# Shaping a nanobody against an acyl carrier protein

The target is an acyl carrier protein from Actinomycetes, or possibly one domain of it. Its binding site is mostly helical, a hydrophobic surface set among several glutamates and an arginine.

Target sequence: MTTQAGAPEAAEAEDHVLRTIRKVISEIARIEPEELQLDSPVSGLRNVDSIILLEIVVRTEVELDIEIDEQDLFDISTVRDFLGFCRNATASKD

Starting nanobody: QVQLVESGGGLVQAGGSLRLSCGASGTIEIVIFIGWYRQASGKQRELVANIYYGGRVYYADSVKGRFTISRDNAKNTVYLQMNSLKPEDTAVYYCKAFILGEQIKGYYWGQGTQVTVSS

Here is the predicted structure of the unmutated complex.
Amino acid sequence: MTTQAGAPEAAEAEDHVLRTIRKVISEIARIEPEELQLDSPVSGLRNVDSIILLEIVVRTEVELDIEIDEQDLFDISTVRDFLGFCRNATASKD
Amino acid sequence: QVQLVESGGGLVQAGGSLRLSCGASGTIEIVIFIGWYRQASGKQRELVANIYYGGRVYYADSVKGRFTISRDNAKNTVYLQMNSLKPEDTAVYYCKAFILGEQIKGYYWGQGTQVTVSS
């Protein structure tokens, strides 16, 4: 019987991407990183209009050295969505 | 059509200074990101310095205190002031930007400008 739980290394890699996302949103939108949970909005945050959302995305891309699929940019609603798109782009580099 | 054009490269003695410019042409509404990358012969391209729409800047550790990035929004131009140049700074310098315009949004690269620092 195989377990469904992720390996520790996968969780740590996810933490790095998640930490970067939370840092970038915190600095640009002026929100404490602890307040950003997976279900927290990104596009719906106060202080985040469409231009600032792009700055969040672009800065995250630059800091992680990735490029998210342009079609996925329209689907960013929550931190969870953004994390998933970033993780997919990070894995594609390998 | 958006085009990025670098200028200001050349040959300089160690300890000298150069100022690079990256100008954007075409119908541009907003620049979200603009930065300088460099590629030395035989090495991977690396980020040197950048500036975001909100004004936050970044410098690679190897250039902190020596290089300064600045922006002139009226001219859609970004500058990289390079002081105390070292032979290790020899590379082709490229600008890269994420630009919003009427026709397209995305990343654009310049063609590059050579910087050569002699000892």
């Amino acid at each position: 019987m195989t377990t469904q739980a992720g390996a520790p290394e996968a969780a740590e890699a996810e933490d790095h991407v998640l930490r970067t996302i939370r840092k970038v949103i915190s600095e640009i939108a002026r929100i404490e990183p602890e307040e950003l949970q997976l279900d927290s909005p990104v596009s719906g945050l106060r202080n985040v209009d469409s231009i600032i959302l792009l700055e969040i995305v672009v800065r995250t891309e630059v800091e992680l050295d990735i490029e998210i699929d342009e079609q996925d940019l329209f689907d960013i609603s929550t931190v969870r969505d953004f994390l998933g798109f970033c993780r997919n782009a990070t894995a594609s580099k390998d | 059509q958006v085009q990025l054009v670098e200028s200001g490269g050349g040959l300089v003695q160690a300890g000298g200074s150069l100022r690079l410019s990256c100008g954007a042409s075409g119908t541009i509404e907003i620049v979200i990101f603009i930065g300088w990358y460099r590629q030395a012969s035989g090495k991977q391209r690396e980020l040197v310095a950048n500036i975001y729409y909100g004004g936050r800047v970044y410098y690679a550790d190897s250039v902190k205190g020596r290089f300064t990035i600045s922006r002139d929004n009226a001219k859609n131009t970004v500058y990289l002031q390079m002081n105390s140049l070292k032979p290790e700074d020899t590379a082709v310098y490229y600008c890269k930007a994420f630009i919003l315009g009427e026709q397209i949004k995305g990343y654009y690269w310049g063609q590059g400008t050579q910087v050569t620092v002699s000892s």

All structures and binding outcomes here come from computation, not measurement. Residues are numbered sequentially along each chain, without an antibody numbering scheme. Each candidate is made from the best design so far, called the template, and compared with it.

## 1. What does Y107F do?

Binder Tyr107, in CDR3, lies against target Val58, Glu61 and Glu67 and hydrogen-bonds to Glu61. With phenylalanine there, predicted affinity falls sharply.

The ring keeps those neighbours and adds target Val62, but the hydrogen bond is gone, as is a salt bridge from binder Arg56 to target Glu27. The hydroxyl probably helps seat the ring between the acidic side chains.

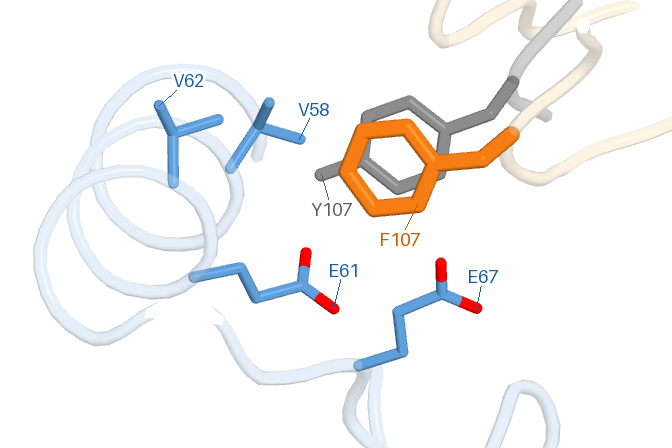
Y107F is shown with the old side chain in gray, the new one in orange, and target Val58, Glu61, Val62 and Glu67 in blue. These views use one predicted model apiece and draw its polar contacts as dashes; a bond that most other predictions lack is treated as absent in the text.

## 2. How does R56F fare?

Binder Arg56, in CDR2, forms a salt bridge with target Glu27 but also sits near the positive charge of target Arg59. The candidate is predicted to bind more tightly and becomes the template.

Phe56 rests against Arg59, and binder Tyr52 gains contact with target Val58. Replacing charge repulsion with a ring that can pack beside arginine seems to outweigh the lost salt bridge.

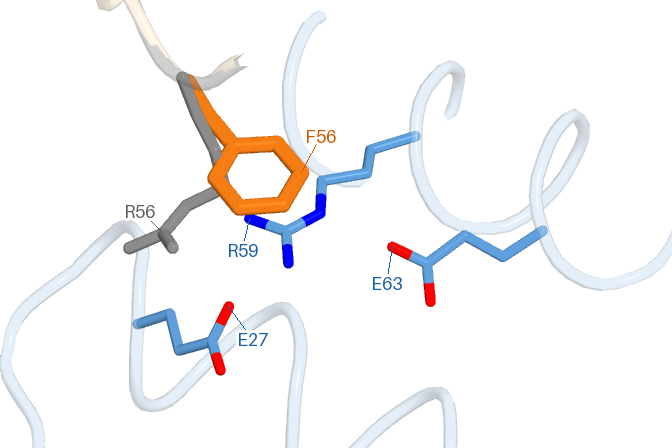
R56F appears with target Glu27, Arg59 and Glu63.

## 3. What follows from G54R?

Binder Gly54, in CDR2, hydrogen-bonds to target Glu55 through its backbone. Arginine here is expected to reduce affinity, so glycine stays.

Arg54 makes a salt bridge with Glu55 and a hydrogen bond to the backbone of target Ile28. However, the original backbone bond disappears and binder Tyr52 leaves target Val58. The new polar contacts may not repay those losses and the cost of confining a flexible, charged side chain.

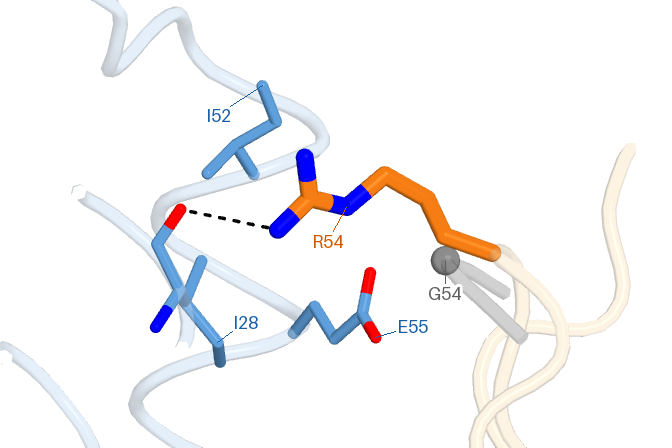
G54R is drawn beside target Ile28, Ile52 and Glu55.

## 4. What do F33S and F98W do together?

Binder Phe33, in CDR1, touches target Val58 and Val62, while Phe98, in CDR3, meets Val58. Predicted affinity is about the same, and neither mutation is kept.

Ser33 only grazes Val58, and binder Tyr107 loses contact with it, but Trp98 spans target Leu54 and Val58. The larger ring may compensate for the smaller serine, though their effects cannot be separated.

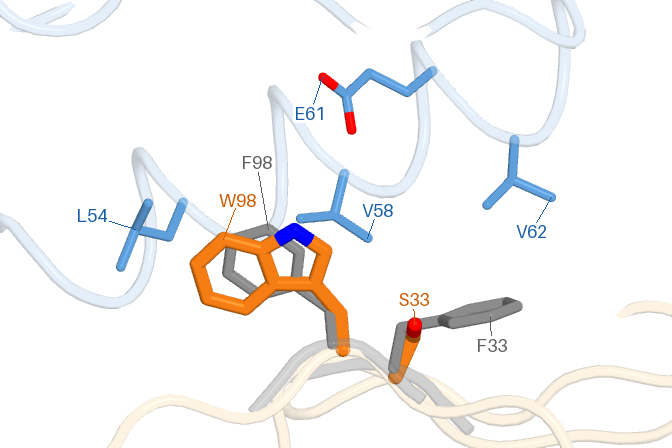
F33S and F98W are shown with target Leu54, Val58, Glu61 and Val62.

## 5. What about F33L with Y53A?

Binder Phe33 covers target Val58 and Val62, and Tyr53, in CDR2, leans on target Ile51. This candidate is predicted to bind more weakly.

Leu33 reaches only Val58, while Ala53 gives up Ile51 and just brushes target Glu55. Reduced hydrophobic coverage is the likely cause, and either mutation could be responsible.

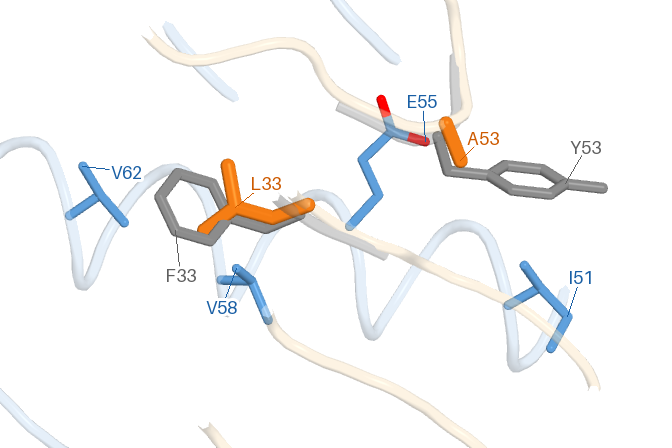
F33L and Y53A appear with target Ile51, Glu55, Val58 and Val62.

## 6. What is the effect of Y107V?

Valine replaces the binder tyrosine that contacts target Val58 and Glu67 and hydrogen-bonds to Glu61. Predicted affinity falls steeply.

The complex cannot be modelled reliably, so its contacts are unknown. A short, branched side chain presumably supplies neither the ring's surface nor the hydroxyl's bond.

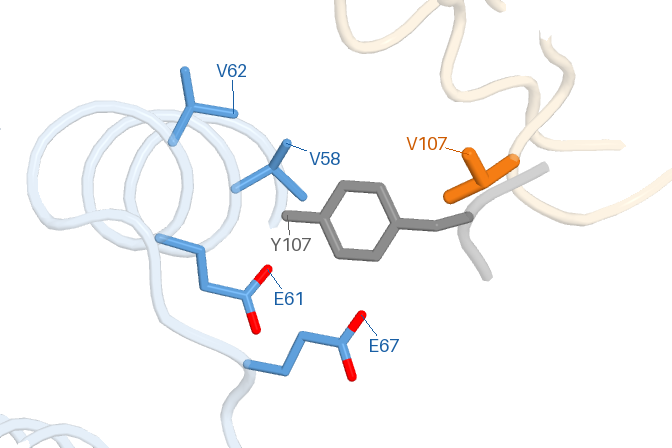
Y107V is drawn with target Val58, Glu61, Val62 and Glu67.

## 7. How does I32M compare?

Binder Ile32, in CDR1, nestles against target Leu54, Glu55 and Val58. Methionine is expected to reduce affinity.

Met32 keeps the first two contacts but misses Val58. Binder Tyr107 also loses Val58, and Tyr52 shifts from target Glu55 and Val58 to Val62. Isoleucine's branched shape may hold the surrounding packing together better than a flexible chain does.

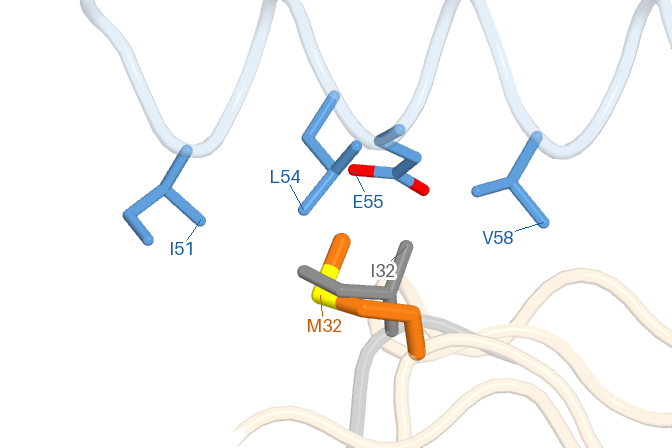
I32M is shown among target Ile51, Leu54, Glu55 and Val58.

## 8. What does Y107F do alongside binder Phe56?

In this template, binder Tyr107 still touches target Val58, Glu61 and Glu67 and hydrogen-bonds to Glu61. The candidate is predicted to bind more weakly, though the setback is milder than in candidate 1.

Phe107 contacts target Val58, Glu61 and Val62, losing Glu67 and the hydrogen bond. With no Arg56 salt bridge to lose this time, the result points more directly to the hydroxyl.

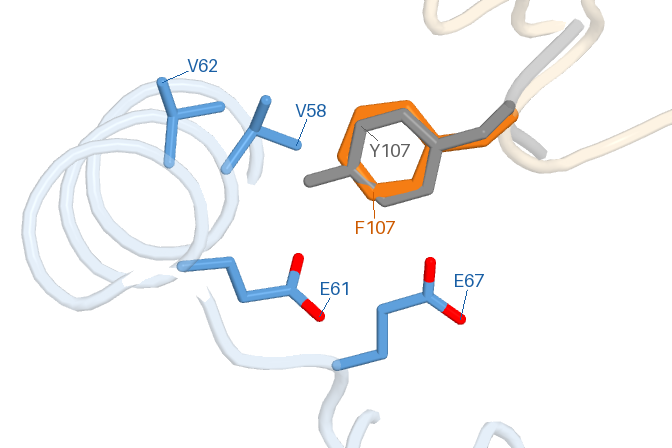
Y107F appears beside target Val58, Glu61, Val62 and Glu67.

## 9. What comes of N50S with F98M?

Binder Asn50, in CDR2, hardly reaches target Val62, and Phe98 sits on target Val58. The pair leaves predicted affinity essentially unchanged, and the template stands.

Ser50 makes no lasting contact, while Met98 touches target Leu54 and Val58. Elsewhere, binder Ile104 meets target Phe74, and binder Lys105 forms a salt bridge with target Glu61. The contacts do not explain why these additions bring no gain.

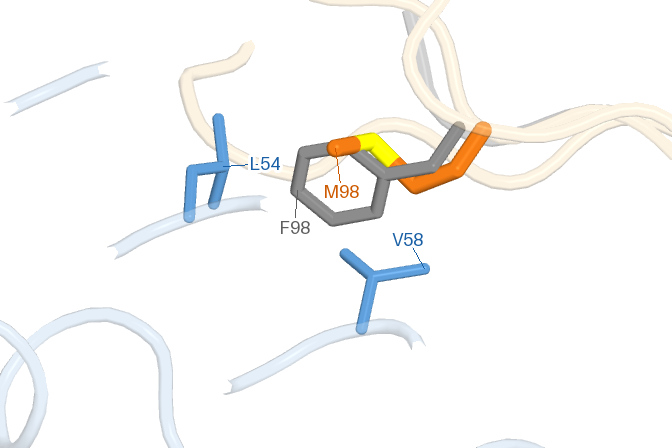
F98M is drawn with target Leu54 and Val58.

## 10. What happens with F56D?

Binder Phe56 lies along target Arg59. With aspartate in its place, predicted affinity falls.

Asp56 keeps that contact and adds a salt bridge to Arg59, but binder Tyr52 loses target Glu55. The cost of stripping water from a carboxylate, on a largely acidic site, may exceed the value of the charge pair.

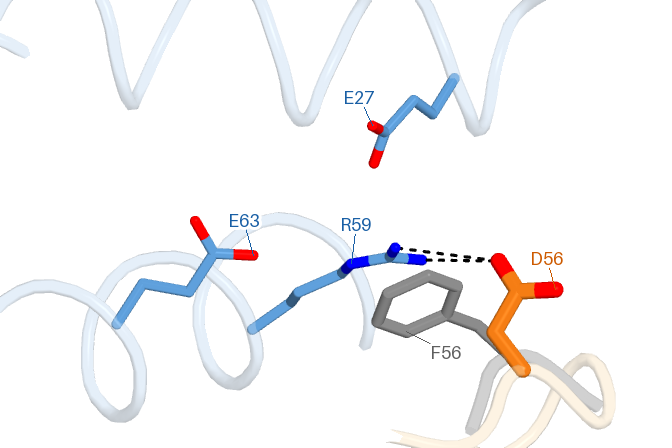
F56D is shown near target Glu27, Arg59 and Glu63.

## 11. How does Y107K fare?

Binder Tyr107 touches target Val58 and two acidic residues, Glu61 and Glu67. The lysine candidate is predicted to bind far more weakly.

Lys107 forms salt bridges with both glutamates but loses the tyrosine's packing. Complementary charge is apparently a poor substitute for a well-seated ring.

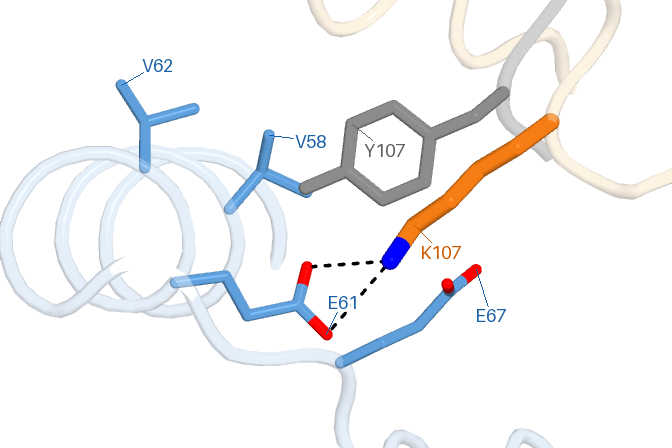
Y107K appears with target Val58, Glu61, Val62 and Glu67.

## 12. What do I32Y and Y107R do together?

Binder Ile32 contacts target Leu54, Glu55 and Val58, while Tyr107 contacts target Val58, Glu61 and Glu67. Changing both is expected to reduce affinity greatly.

No dependable binding arrangement emerges. Tyr32 might crowd the helix, and Arg107 might share lysine's shortcomings, but neither mutation can be singled out.

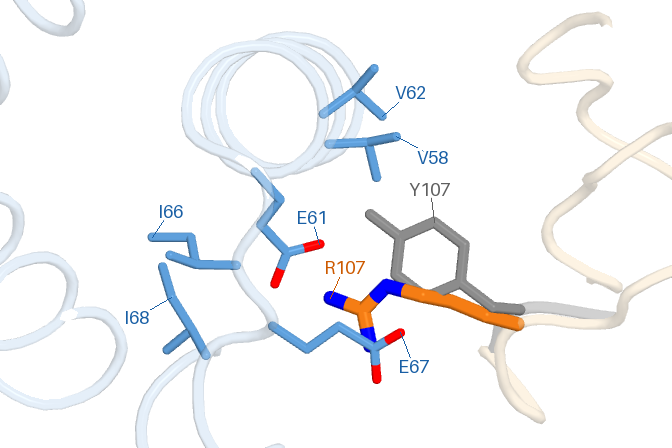
Y107R is overlaid on the earlier design's pose, with target Val58, Glu61, Val62, Ile66, Glu67 and Ile68.

## 13. What about G54L with K105F?

Binder Gly54 offers its backbone hydrogen bond to target Glu55, and Lys105, in CDR3, only skims target Phe74. Predicted affinity rises, and both mutations join R56F in the template.

Binder Leu54 preserves the backbone bond while packing against target Ile28, Ile52 and Glu55. Phe105 settles among target Leu54, Glu70, Leu73 and Phe74. Binder Tyr53 gains a backbone hydrogen bond to Glu55, although Tyr52 loses target Val58. Covering two largely hydrophobic patches probably explains the gain, but each mutation's share is unknown.

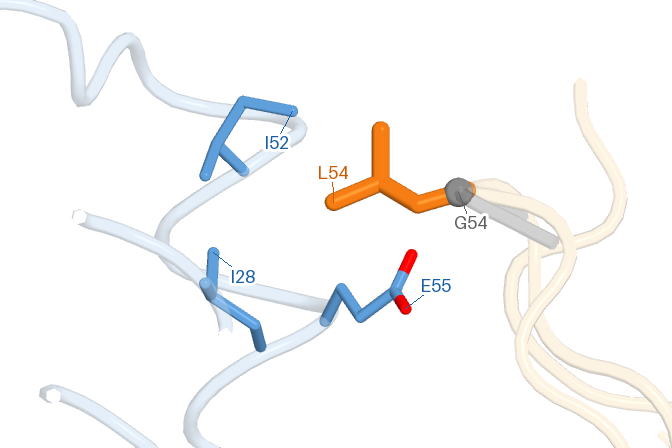
G54L is drawn with target Ile28, Ile52 and Glu55.

## 14. What is the effect of F98V?

In the new template, binder Phe98 touches target Leu54 and Val58. The valine candidate is predicted to bind more weakly.

Val98 retains only Val58. Binder Leu100 loses target Leu54, Tyr107 loses Val58, and Phe105 trades target Glu70 for Val58. A large side chain here seems to support the packing of neighbouring CDR3 residues.

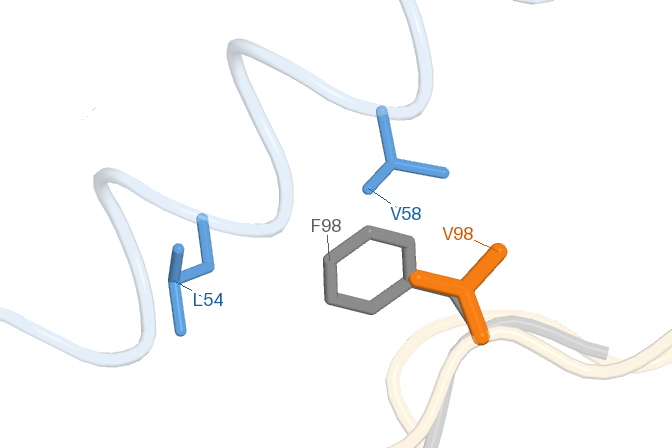
F98V is shown against target Leu54 and Val58.

## 15. How does F56Y compare?

This mutation adds a hydroxyl to the binder ring resting on target Arg59. Predicted affinity holds roughly steady, so phenylalanine stays.

Tyr56 keeps the Arg59 contact. Binder Tyr52 regains target Val58, while binder Leu54 loses target Ile28. The ring appears to be what matters, with the hydroxyl adding little.

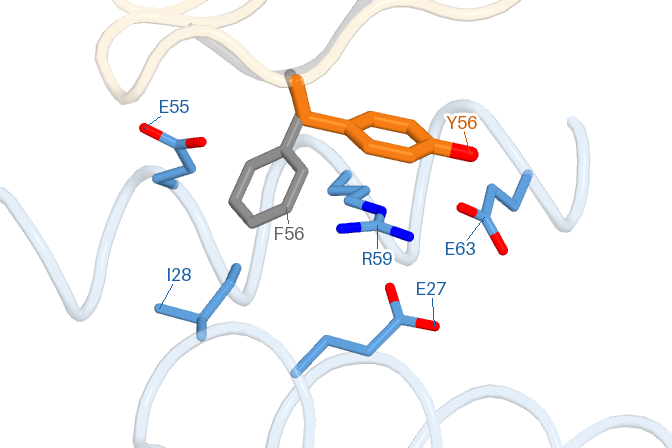
F56Y appears with target Glu27, Ile28, Glu55, Arg59 and Glu63.

## 16. What follows from L54Y?

Binder Leu54 fits against target Ile28, Ile52 and Glu55. Tyrosine is expected to reduce affinity by a wide margin.

Tyr54 keeps the backbone bond to Glu55, but its ring lies on target Ile51 and Ile52, away from Ile28. Binder Tyr53 also loses its backbone bond to Glu55. The rigid ring is probably too bulky for the space leucine occupies.

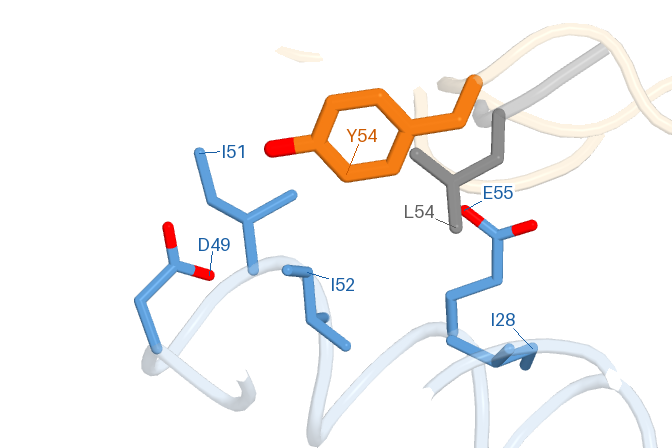
L54Y is drawn among target Ile28, Asp49, Ile51, Ile52 and Glu55.

## 17. What does L54M do?

Methionine replaces the binder leucine that touches target Ile28, Ile52 and Glu55. The candidate is predicted to bind about as tightly as the template, which keeps leucine.

Met54 reproduces those contacts and the backbone hydrogen bond, suggesting that either nonaromatic, hydrophobic side chain suits this spot.

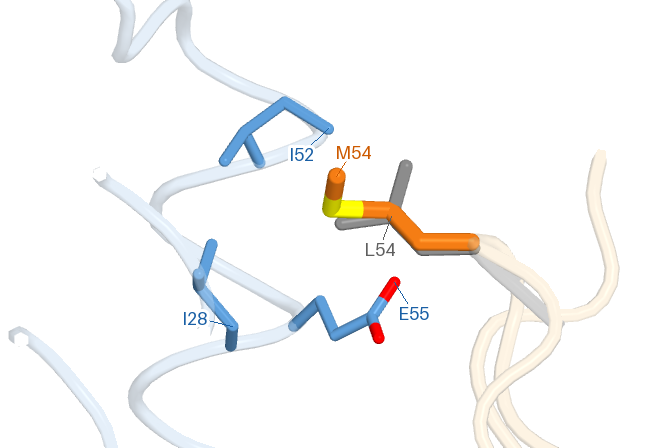
L54M is shown with target Ile28, Ile52 and Glu55.

## What does this target want from a binder?

The best design carries R56F, G54L and K105F. It is predicted to bind more tightly than the starting nanobody, and its interface is modelled with confidence.

Final sequence: QVQLVESGGGLVQAGGSLRLSCGASGTIEIVIFIGWYRQASGKQRELVANIYYLGFVYYADSVKGRFTISRDNAKNTVYLQMNSLKPEDTAVYYCKAFILGEQIFGYYWGQGTQVTVSS

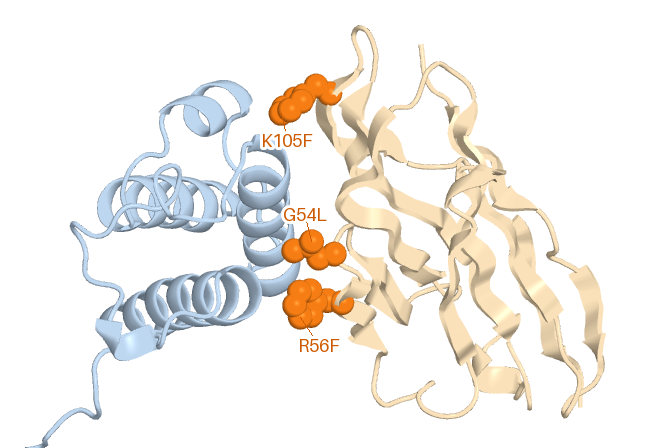
The final complex has the target in pale blue and the binder in pale orange, with side chains that differ from the start as orange spheres.

The predictions favor hydrophobic coverage of the target helix running through Ile51, Leu54, Val58 and Val62, secured by hydrogen bonds to Glu55 and Glu61. In the binder's CDR3, position 107 needs tyrosine, apparently for both ring and hydroxyl. Position 98 suits a large hydrophobic residue: phenylalanine serves, and tryptophan and methionine are tolerated in paired mutations. Phe105 extends the interface to target Leu73 and Phe74, though its benefit is seen only together with G54L.

In CDR2, the predictions favor leucine or methionine at 54, with the backbone bond to target Glu55 intact, and phenylalanine or tyrosine at 56, beside target Arg59. In CDR1, they prefer isoleucine to methionine at 32.

They argue against replacing binder Tyr107, shrinking 98 to valine, trimming 33 and 53 together, or placing tyrosine at 54. Although the site is acidic, salt bridges are a poor guide: the charged residues modelled at binder positions 54, 56 and 107 form them, yet each is predicted to bind more weakly than an uncharged alternative.